A single tyrosine stands among the leucines and isoleucines on one helical face of our target, a hemerythrin-like domain-containing protein from unclassified Betaproteobacteria. A 67-residue minibinder lays two helices across that face.

The target: MELKTPTPLKSEHQALYAEINQAAKLQDRTGKATRLVARLIERHFAKEEEFALPPLGLLPALAQGTIEPGMAAAITMAARLHDELPDLLAEQRVIVAALEELMAAAESEGHAELVGFAEKLMLHEEIEQQVSYPTAILIGKYLQLRLKT

The starting binder: RRRRRRRRRLPRAQAFVAYLLDKIISRNDDDDDDDDGDDDDDIDVAIPRFFRAVELLLERRASREEA

Folding the sequences together gives this model.
């Protein structure tokens, strides 16, 4: 079974990345901050889509009580997520620090829309920390129990 | 206060995941004694219900981000 990041989550990543890149053309302090954030989330989102988010694609089936042998592919991804969680959380702390600089620059230079963007991306990161990552790890452990692998 | 508690409600999912993980680990460590079924029934109901709740949360968040 090939697991892919759920379309709504991948679309969210694509939208956030597109929004920040529109502001990357600015030639002020805000523009410099947006280019840093864009670089950071490009790398971070790619890692998440490689192994952290694909297990969440099983949620509809698992929510209905469906367990299939092909779901075992999620166990490997979730185990990698569990092992690399400290690194992912460290990356998110760097992203949050960059967003704090973006907010300061945007407030100083009158880019109110980018203050709102930074808050939106901070919330995105917090939901991953509090919900998405723990749930993906739980999926892996639950499948280990149910598939006894 | 309630406003500070509102922010900390996002950690509520983490705490519940930790609780569910503990029940899974206890079941795996204990033995193959599935005797009482009550704990097994709780896991077999609680975990899919949690997955459904997360599914709905992530769908709603993604929809709002697109708007």
């Amino acid at each position: 079974m090939e697991l892919k990041t759920p379309t709504p989550l991948k679309s969210e990543h694509q939208a956030l990345y597109a929004e920040i890149n529109q502001a990357a053309k600015l030639q002020d302090r805000t523009g410099k901050a947006t280019r840093l954030v864009a670089r950071l989330i490009e790398r971070h989102f790619a890692k998440e889509e490689e192994f952290a988010l694909p297990p969440l694609g099983l949620l509809p089936a698992l929510a209905q009580g469906t367990i299939e042998p092909g779901m075992a592919a999620a166990i490997t991804m979730a185990a990698r997520l569990h092992d690399e969680l400290p690194d992912l959380l460290a990356e998110q702390r760097v992203i949050v620090a960059a967003l704090e600089e973006l907010m300061a620059a945007a407030e100083s230079e009158g880019h109110a829309e980018l203050v709102g963007f930074a808050e939106k991306l901070m919330l995105h990161e917090e939901i991953e920390q509090q919900v998405s990552y723990p749930t993906a790890i739980l999926i892996g452990k639950y499948l280990q129990l149910r598939l006894k692998t | 206060r309630r406003r500070r508690r509102r922010r900390r409600r996002l950690p509520r999912a983490q705490a519940f995941v930790a609780y569910l993980l503990d029940k899974i680990i206890s079941r795996n460590d204990d033995d193959d004694d599935d005797d009482d079924g009550d704990d097994d029934d709780d896991i077999d109901v609680a975990i899919p219900r949690f997955f459904r709740a997360v599914e709905l949360l992530l769908e709603r968040r993604a929809s709002r981000e697109e708007a």

Every structure and effect here comes from computation, not from measurement. Each variant is compared with the parent sequence, the best design so far. Substituted residues are the binder's, and the residues they touch are the target's.

Q: Q14 hydrogen-bonds to Q130 backbone to backbone and touches P134, F50 rests on T135 and L138, and S63 has no steady partner. Do Q14S, F50R and S63R improve or spoil predicted binding?

A: They spoil it badly, leaving no reliable pose. A charged arginine probably suits the greasy surface of L138 poorly.

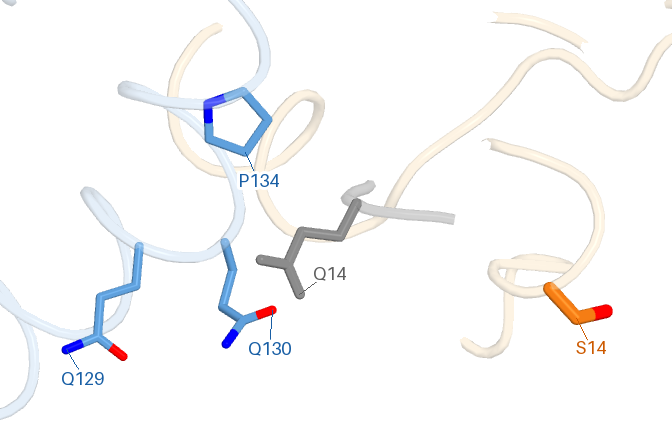
Q14S on the parent's pose near target Q130 and P134, with the old side chain gray, the new one orange and target residues blue. Dashes in these pictures mark polar contacts in a single prediction; a bond that most other predictions lack is treated as absent in the text.

Q: N28 only grazes L145. True or false: with N28I, Q14S and F50K, predicted binding falls below the parent's.

A: True, far below, and the binder again cannot be placed confidently. Both variants combine Q14S with a positive charge at 50, so either could be responsible.

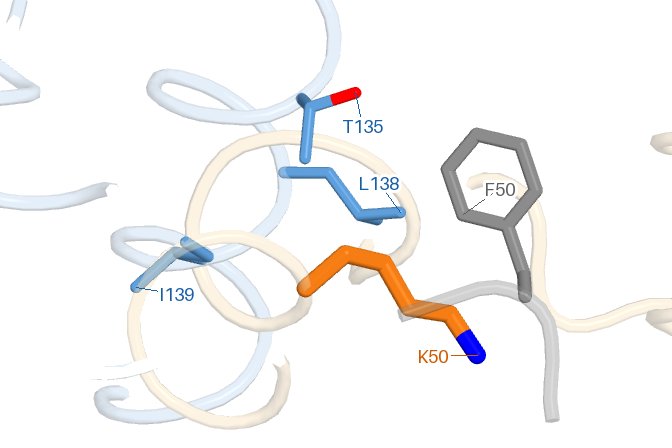
F50K on the parent's pose, beside target T135, L138 and I139.

Q: L20 lies against L138, R52 brushes A63 and E55 leans on P60. How would L20E, R52P and E55D change modelled engagement?

A: They weaken it greatly, and no trustworthy pose emerges. Glutamate may resist burial against L138, and proline tends to break helices.

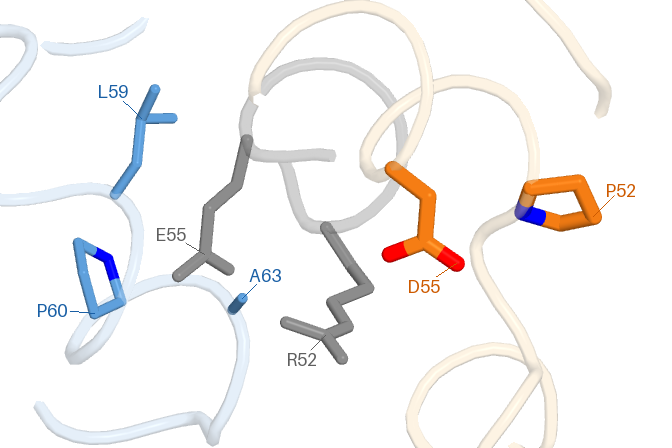
E55D and R52P on the parent's pose, near target L59, P60 and A63.

Q: L10 skims Q130, D44 skims Y142 and R146, and R61 contacts I127 and forms a salt bridge with E12. Is the L10R, D44N, R61K variant a stronger or weaker predicted binder?

A: Neither; it is about equivalent. R10 and N44 touch little, while K61 keeps the salt bridge and hydrogen-bonds to H124. Either positive side chain seems to serve.

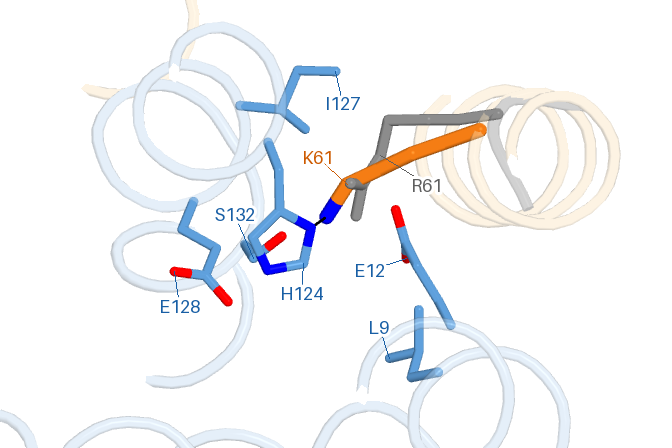
R61K with target E12, H124 and I127.

Q: R8, in a loop, has no steady contact, L10 skims Q130 and I47 meets Y142. Is the R8L, L10A, I47V variant worth pursuing?

A: Yes, it is predicted to bind better, and it becomes the parent sequence. L8 stays unengaged, A10 grazes I127, Q130 and V131, and V47 still meets Y142. These contacts do not explain the gain.

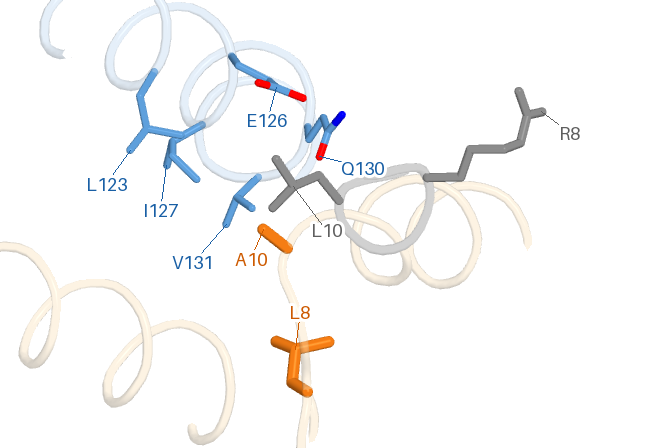
L10A and R8L, with target I127, Q130 and V131.

Q: In this parent, V17 touches P134 and L138, N28 rests on L145 and L57 on V131. Before I order V17A, N28I and L57F, do they hurt predicted binding?

A: No, they help greatly, and all three carry into the new parent. A17 keeps only P134, but I28 covers Q144 and L145, and F57 spans I127 and V131. Extra nonpolar coverage at both ends of the site is a plausible cause, though no substitution is isolated.

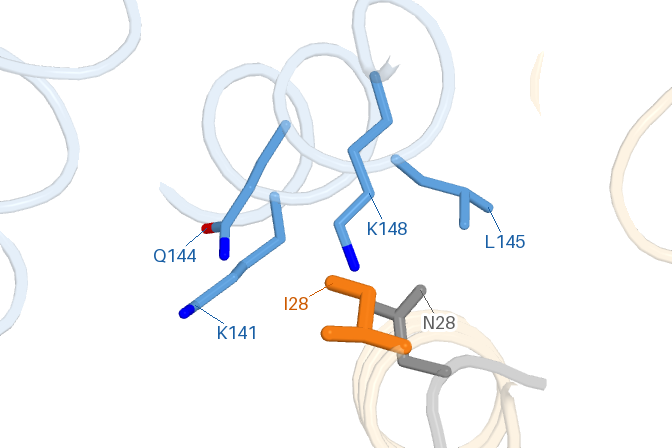
N28I beside target Q144 and L145.

Q: I25 and D40 lack steady partners, and P48 sits on A63. Do I25V, D40Y and P48R tend to improve or spoil modelled binding?

A: They seem to do neither, so the parent stays. V25 reaches K141, Y40 reaches L145, R48 moves to G65, and the binder's D44 bonds with Y142 and R146. More contacts need not mean a better prediction.

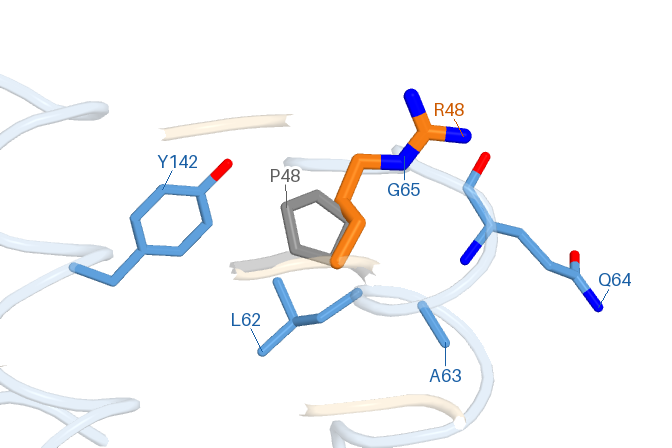
P48R near target A63 and G65.

Q: Q14 holds Q130, R27 lies along L145 and E55 meets P60. True or false: Q14S, R27F and E55V lower predicted binding.

A: True, and by a lot. S14 keeps the backbone hydrogen bond, F27 stays on L145, and V55 trades P60 for L59. Serine and valine favor helices less than the residues they replace, which may matter.

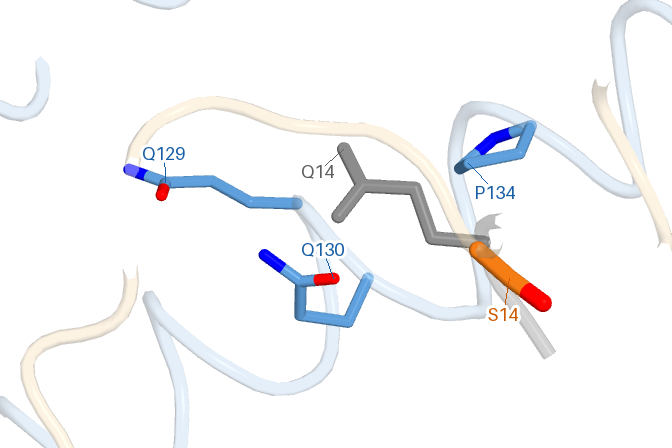
Q14S beside target Q129, Q130 and P134.

Q: Q14 bonds to Q130, L20 covers L138 and P48 touches A63. How would Q14T, L20Y and P48K change predicted engagement?

A: They weaken it. T14 loses the hydrogen bond, Y20 scarcely reaches L138, and K48 shifts to G65. Since arginine at 48 was tolerated, the first two are likelier causes.

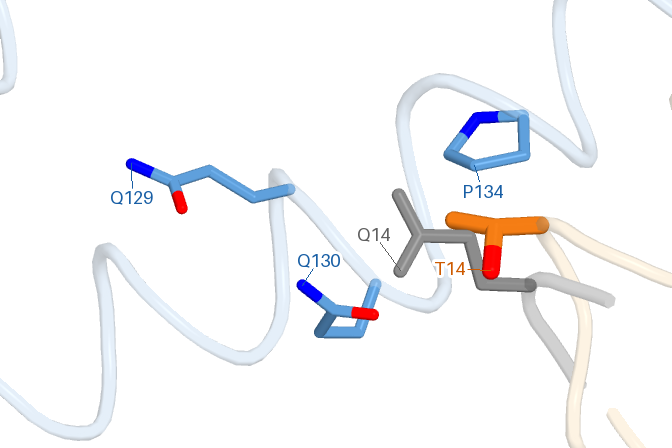
Q14T beside target Q130 and P134.

Q: A10 contacts Q130, I28 covers Q144 and L145, and R52 brushes A63. Do A10I, I28N and R52K make a stronger or weaker predicted binder?

A: A weaker one. I10 adds E126 and I127, and K52 settles on A63, but N28 hardly touches L145. That fits the idea that isoleucine at 28 contributed to the earlier gain.

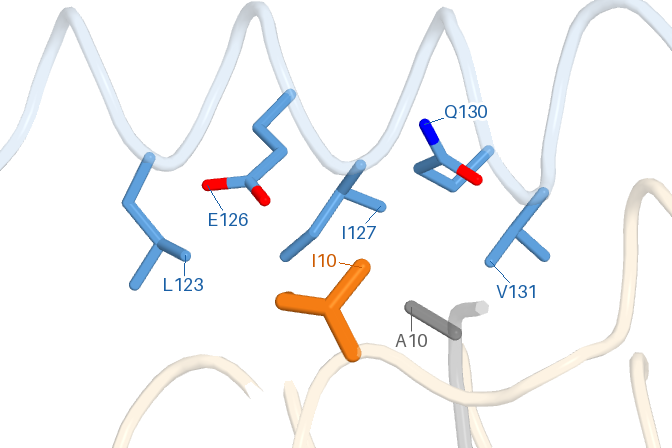
A10I with target E126, I127 and Q130.

Q: A10 sits by Q130, E55 by P60, and F57 on I127 and V131. Is the A10F, E55Q, F57Y variant worth pursuing?

A: Not for binding, which is predicted to be about unchanged. F10 and Y57 both contact V131, and Q55 keeps P60. Position 55 apparently can do without its charge.

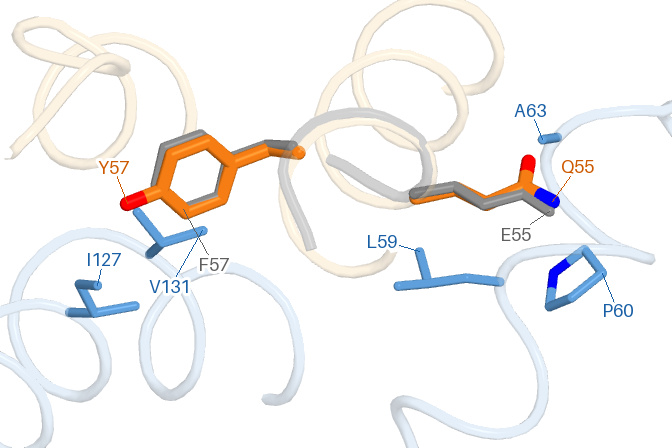
E55Q and F57Y with target P60, I127 and V131.

Q: P48 meets A63, F50 meets L138 and E55 meets P60. Would ordering P48F, F50L and E55I cost any predicted binding?

A: Yes, it suffers heavily. F48 moves to G65, L50 keeps L138, and I55 swaps P60 for L59. As with valine, a branched side chain at 55 may seat the helix less well.

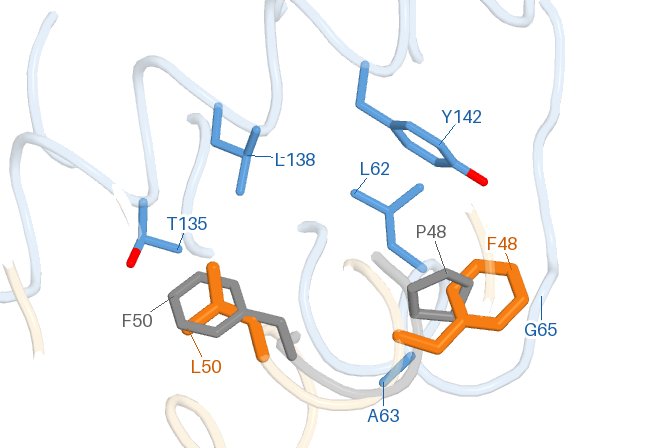
P48F and F50L near target A63, G65 and L138.

Q: F51 nestles among L59, L62, A63, T135, L138, I139 and Y142, while D44 skims Y142 and R146, and E55 touches P60. Do D44E, F51N and E55D improve or spoil predicted binding?

A: They spoil it severely, with no dependable pose. A small, polar asparagine would probably leave that hydrophobic pocket unfilled.

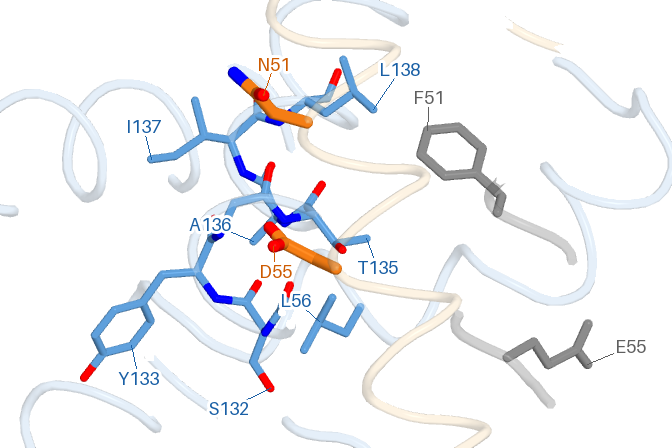
F51N and E55D on the parent's pose, with target T135 and L138.

Q: A10 touches Q130, L20 touches L138 and I43 touches Y142. True or false: A10H, L20Q and I43Y leave modelled binding below the parent's.

A: True, well below. The binder shifts, H10 and Q20 find no steady partner, Y43 only grazes Y142, and the binder's Q14 loses its hydrogen bond. Losing leucine against L138 is again a suspect.

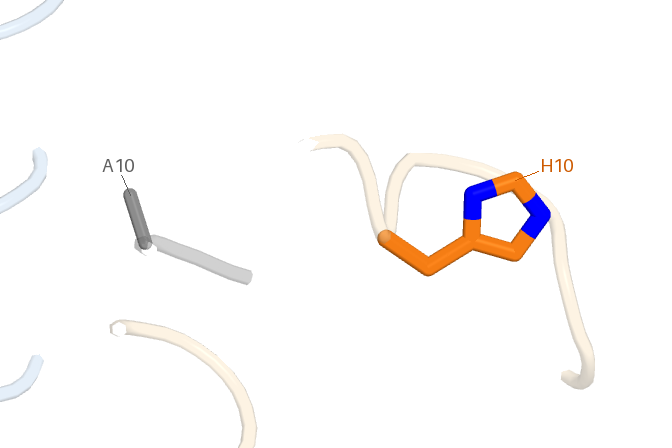
A10H, with the old binder laid onto the new pose and no target residue close enough to draw.

Q: R27 rests on L145, I28 on Q144 and L145, and I43 on Y142. How would R27L, I28V and I43L change predicted engagement?

A: They weaken it. L27 and V28 keep the same partners, but L43 merely brushes Y142, L145 and R146. The looser fit may outweigh new polar bonds from the binder's D40 and D44.

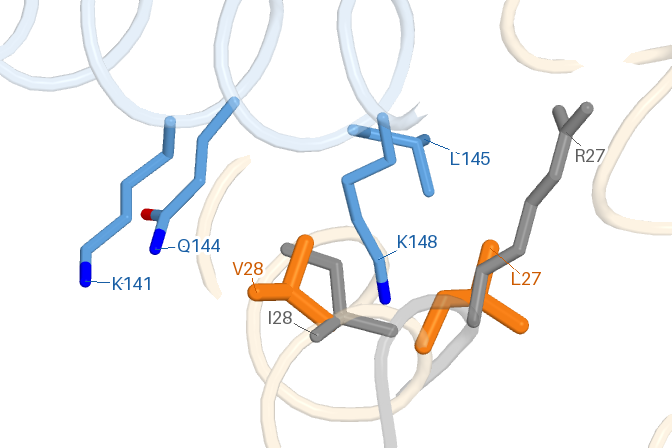
I28V and R27L beside target Q144 and L145.

Q: I24 lies across K141, Y142 and L145, I43 meets Y142, and F57 spans I127 and V131. Do I24M, I43L and F57M give a stronger or weaker predicted binder?

A: A much weaker one. M24 adds L138, but L43 loosens on Y142 and M57 loses I127. Flexible methionines may be poor stand-ins for stiffer side chains.

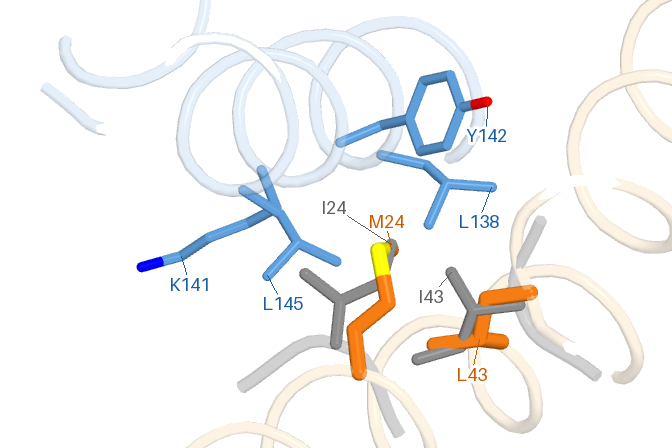
I24M and I43L with target L138, K141, Y142 and L145.

Q: F51 fills its pocket, F57 covers I127 and V131, and E65 skims K120. Is the F51Y, F57V, E65Q variant worth pursuing?

A: No, predicted binding is far worse, and the pose is uncertain. The pocket may have no room for a hydroxyl, and valine gives up the ring at 57.

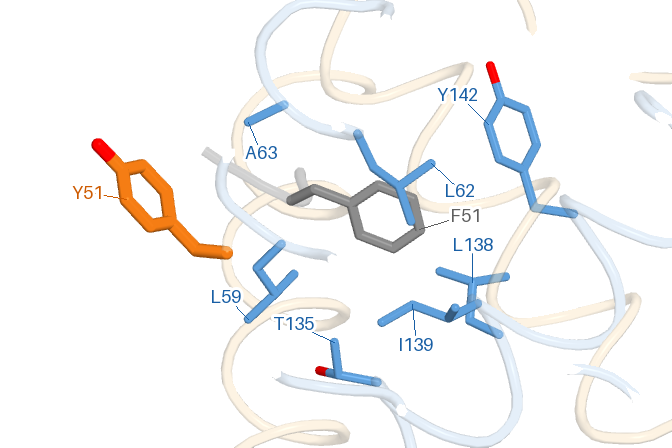
F51Y on the parent's pose, among target L59, L62, I139 and Y142.

Q: I24 contacts K141, Y142 and L145, P48 contacts A63 and E55 contacts P60. Before I24H, P48Q and E55D go on the order sheet, do they hurt predicted binding?

A: Yes, badly. Q48 touches A63 and G65, and D55 touches L59 and P60, but H24 has no steady contact and the binder shifts. Its first helix loses several contacts, perhaps because I24 was anchoring it.

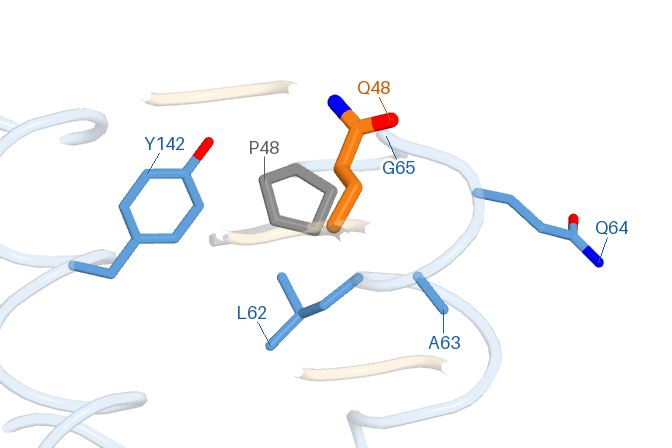
P48Q near target A63 and G65.

The best design overall carries R8L, L10A, V17A, N28I, I47V and L57F. It is predicted to bind far better than the start, with a confidently modelled interface.

Its sequence: RRRRRRRLRAPRAQAFAAYLLDKIISRIDDDDDDDDGDDDDDIDVAVPRFFRAVELFLERRASREEA

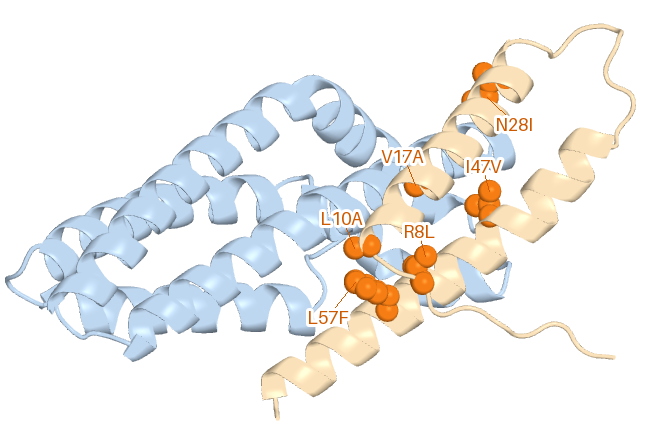
The final complex, with the target pale blue, the binder pale orange and side chains that differ from the start as orange spheres.

So what does this target want? Substitutions always came in threes, so each preference is an inference. The predictions favor a hydrophobic center: the binder's F51 in the pocket between target L59 and Y142, with L20, L21 and F50 around target L138. At one end, they favor binder I24, I28, I43 and V47 against target K141 through L145. At the other, they favor an aromatic ring at binder position 57 over target V131, and arginine or lysine at 61 to pair with target E12.

They also favor keeping the binder's Q14 beside target Q130, and glutamate or glutamine at 55 beside target P60. Avoid polar or charged replacements at binder positions 20, 24, 50 and 51, and short or branched side chains at 14 and 55. Extra contacts around the rim are not enough to improve the prediction.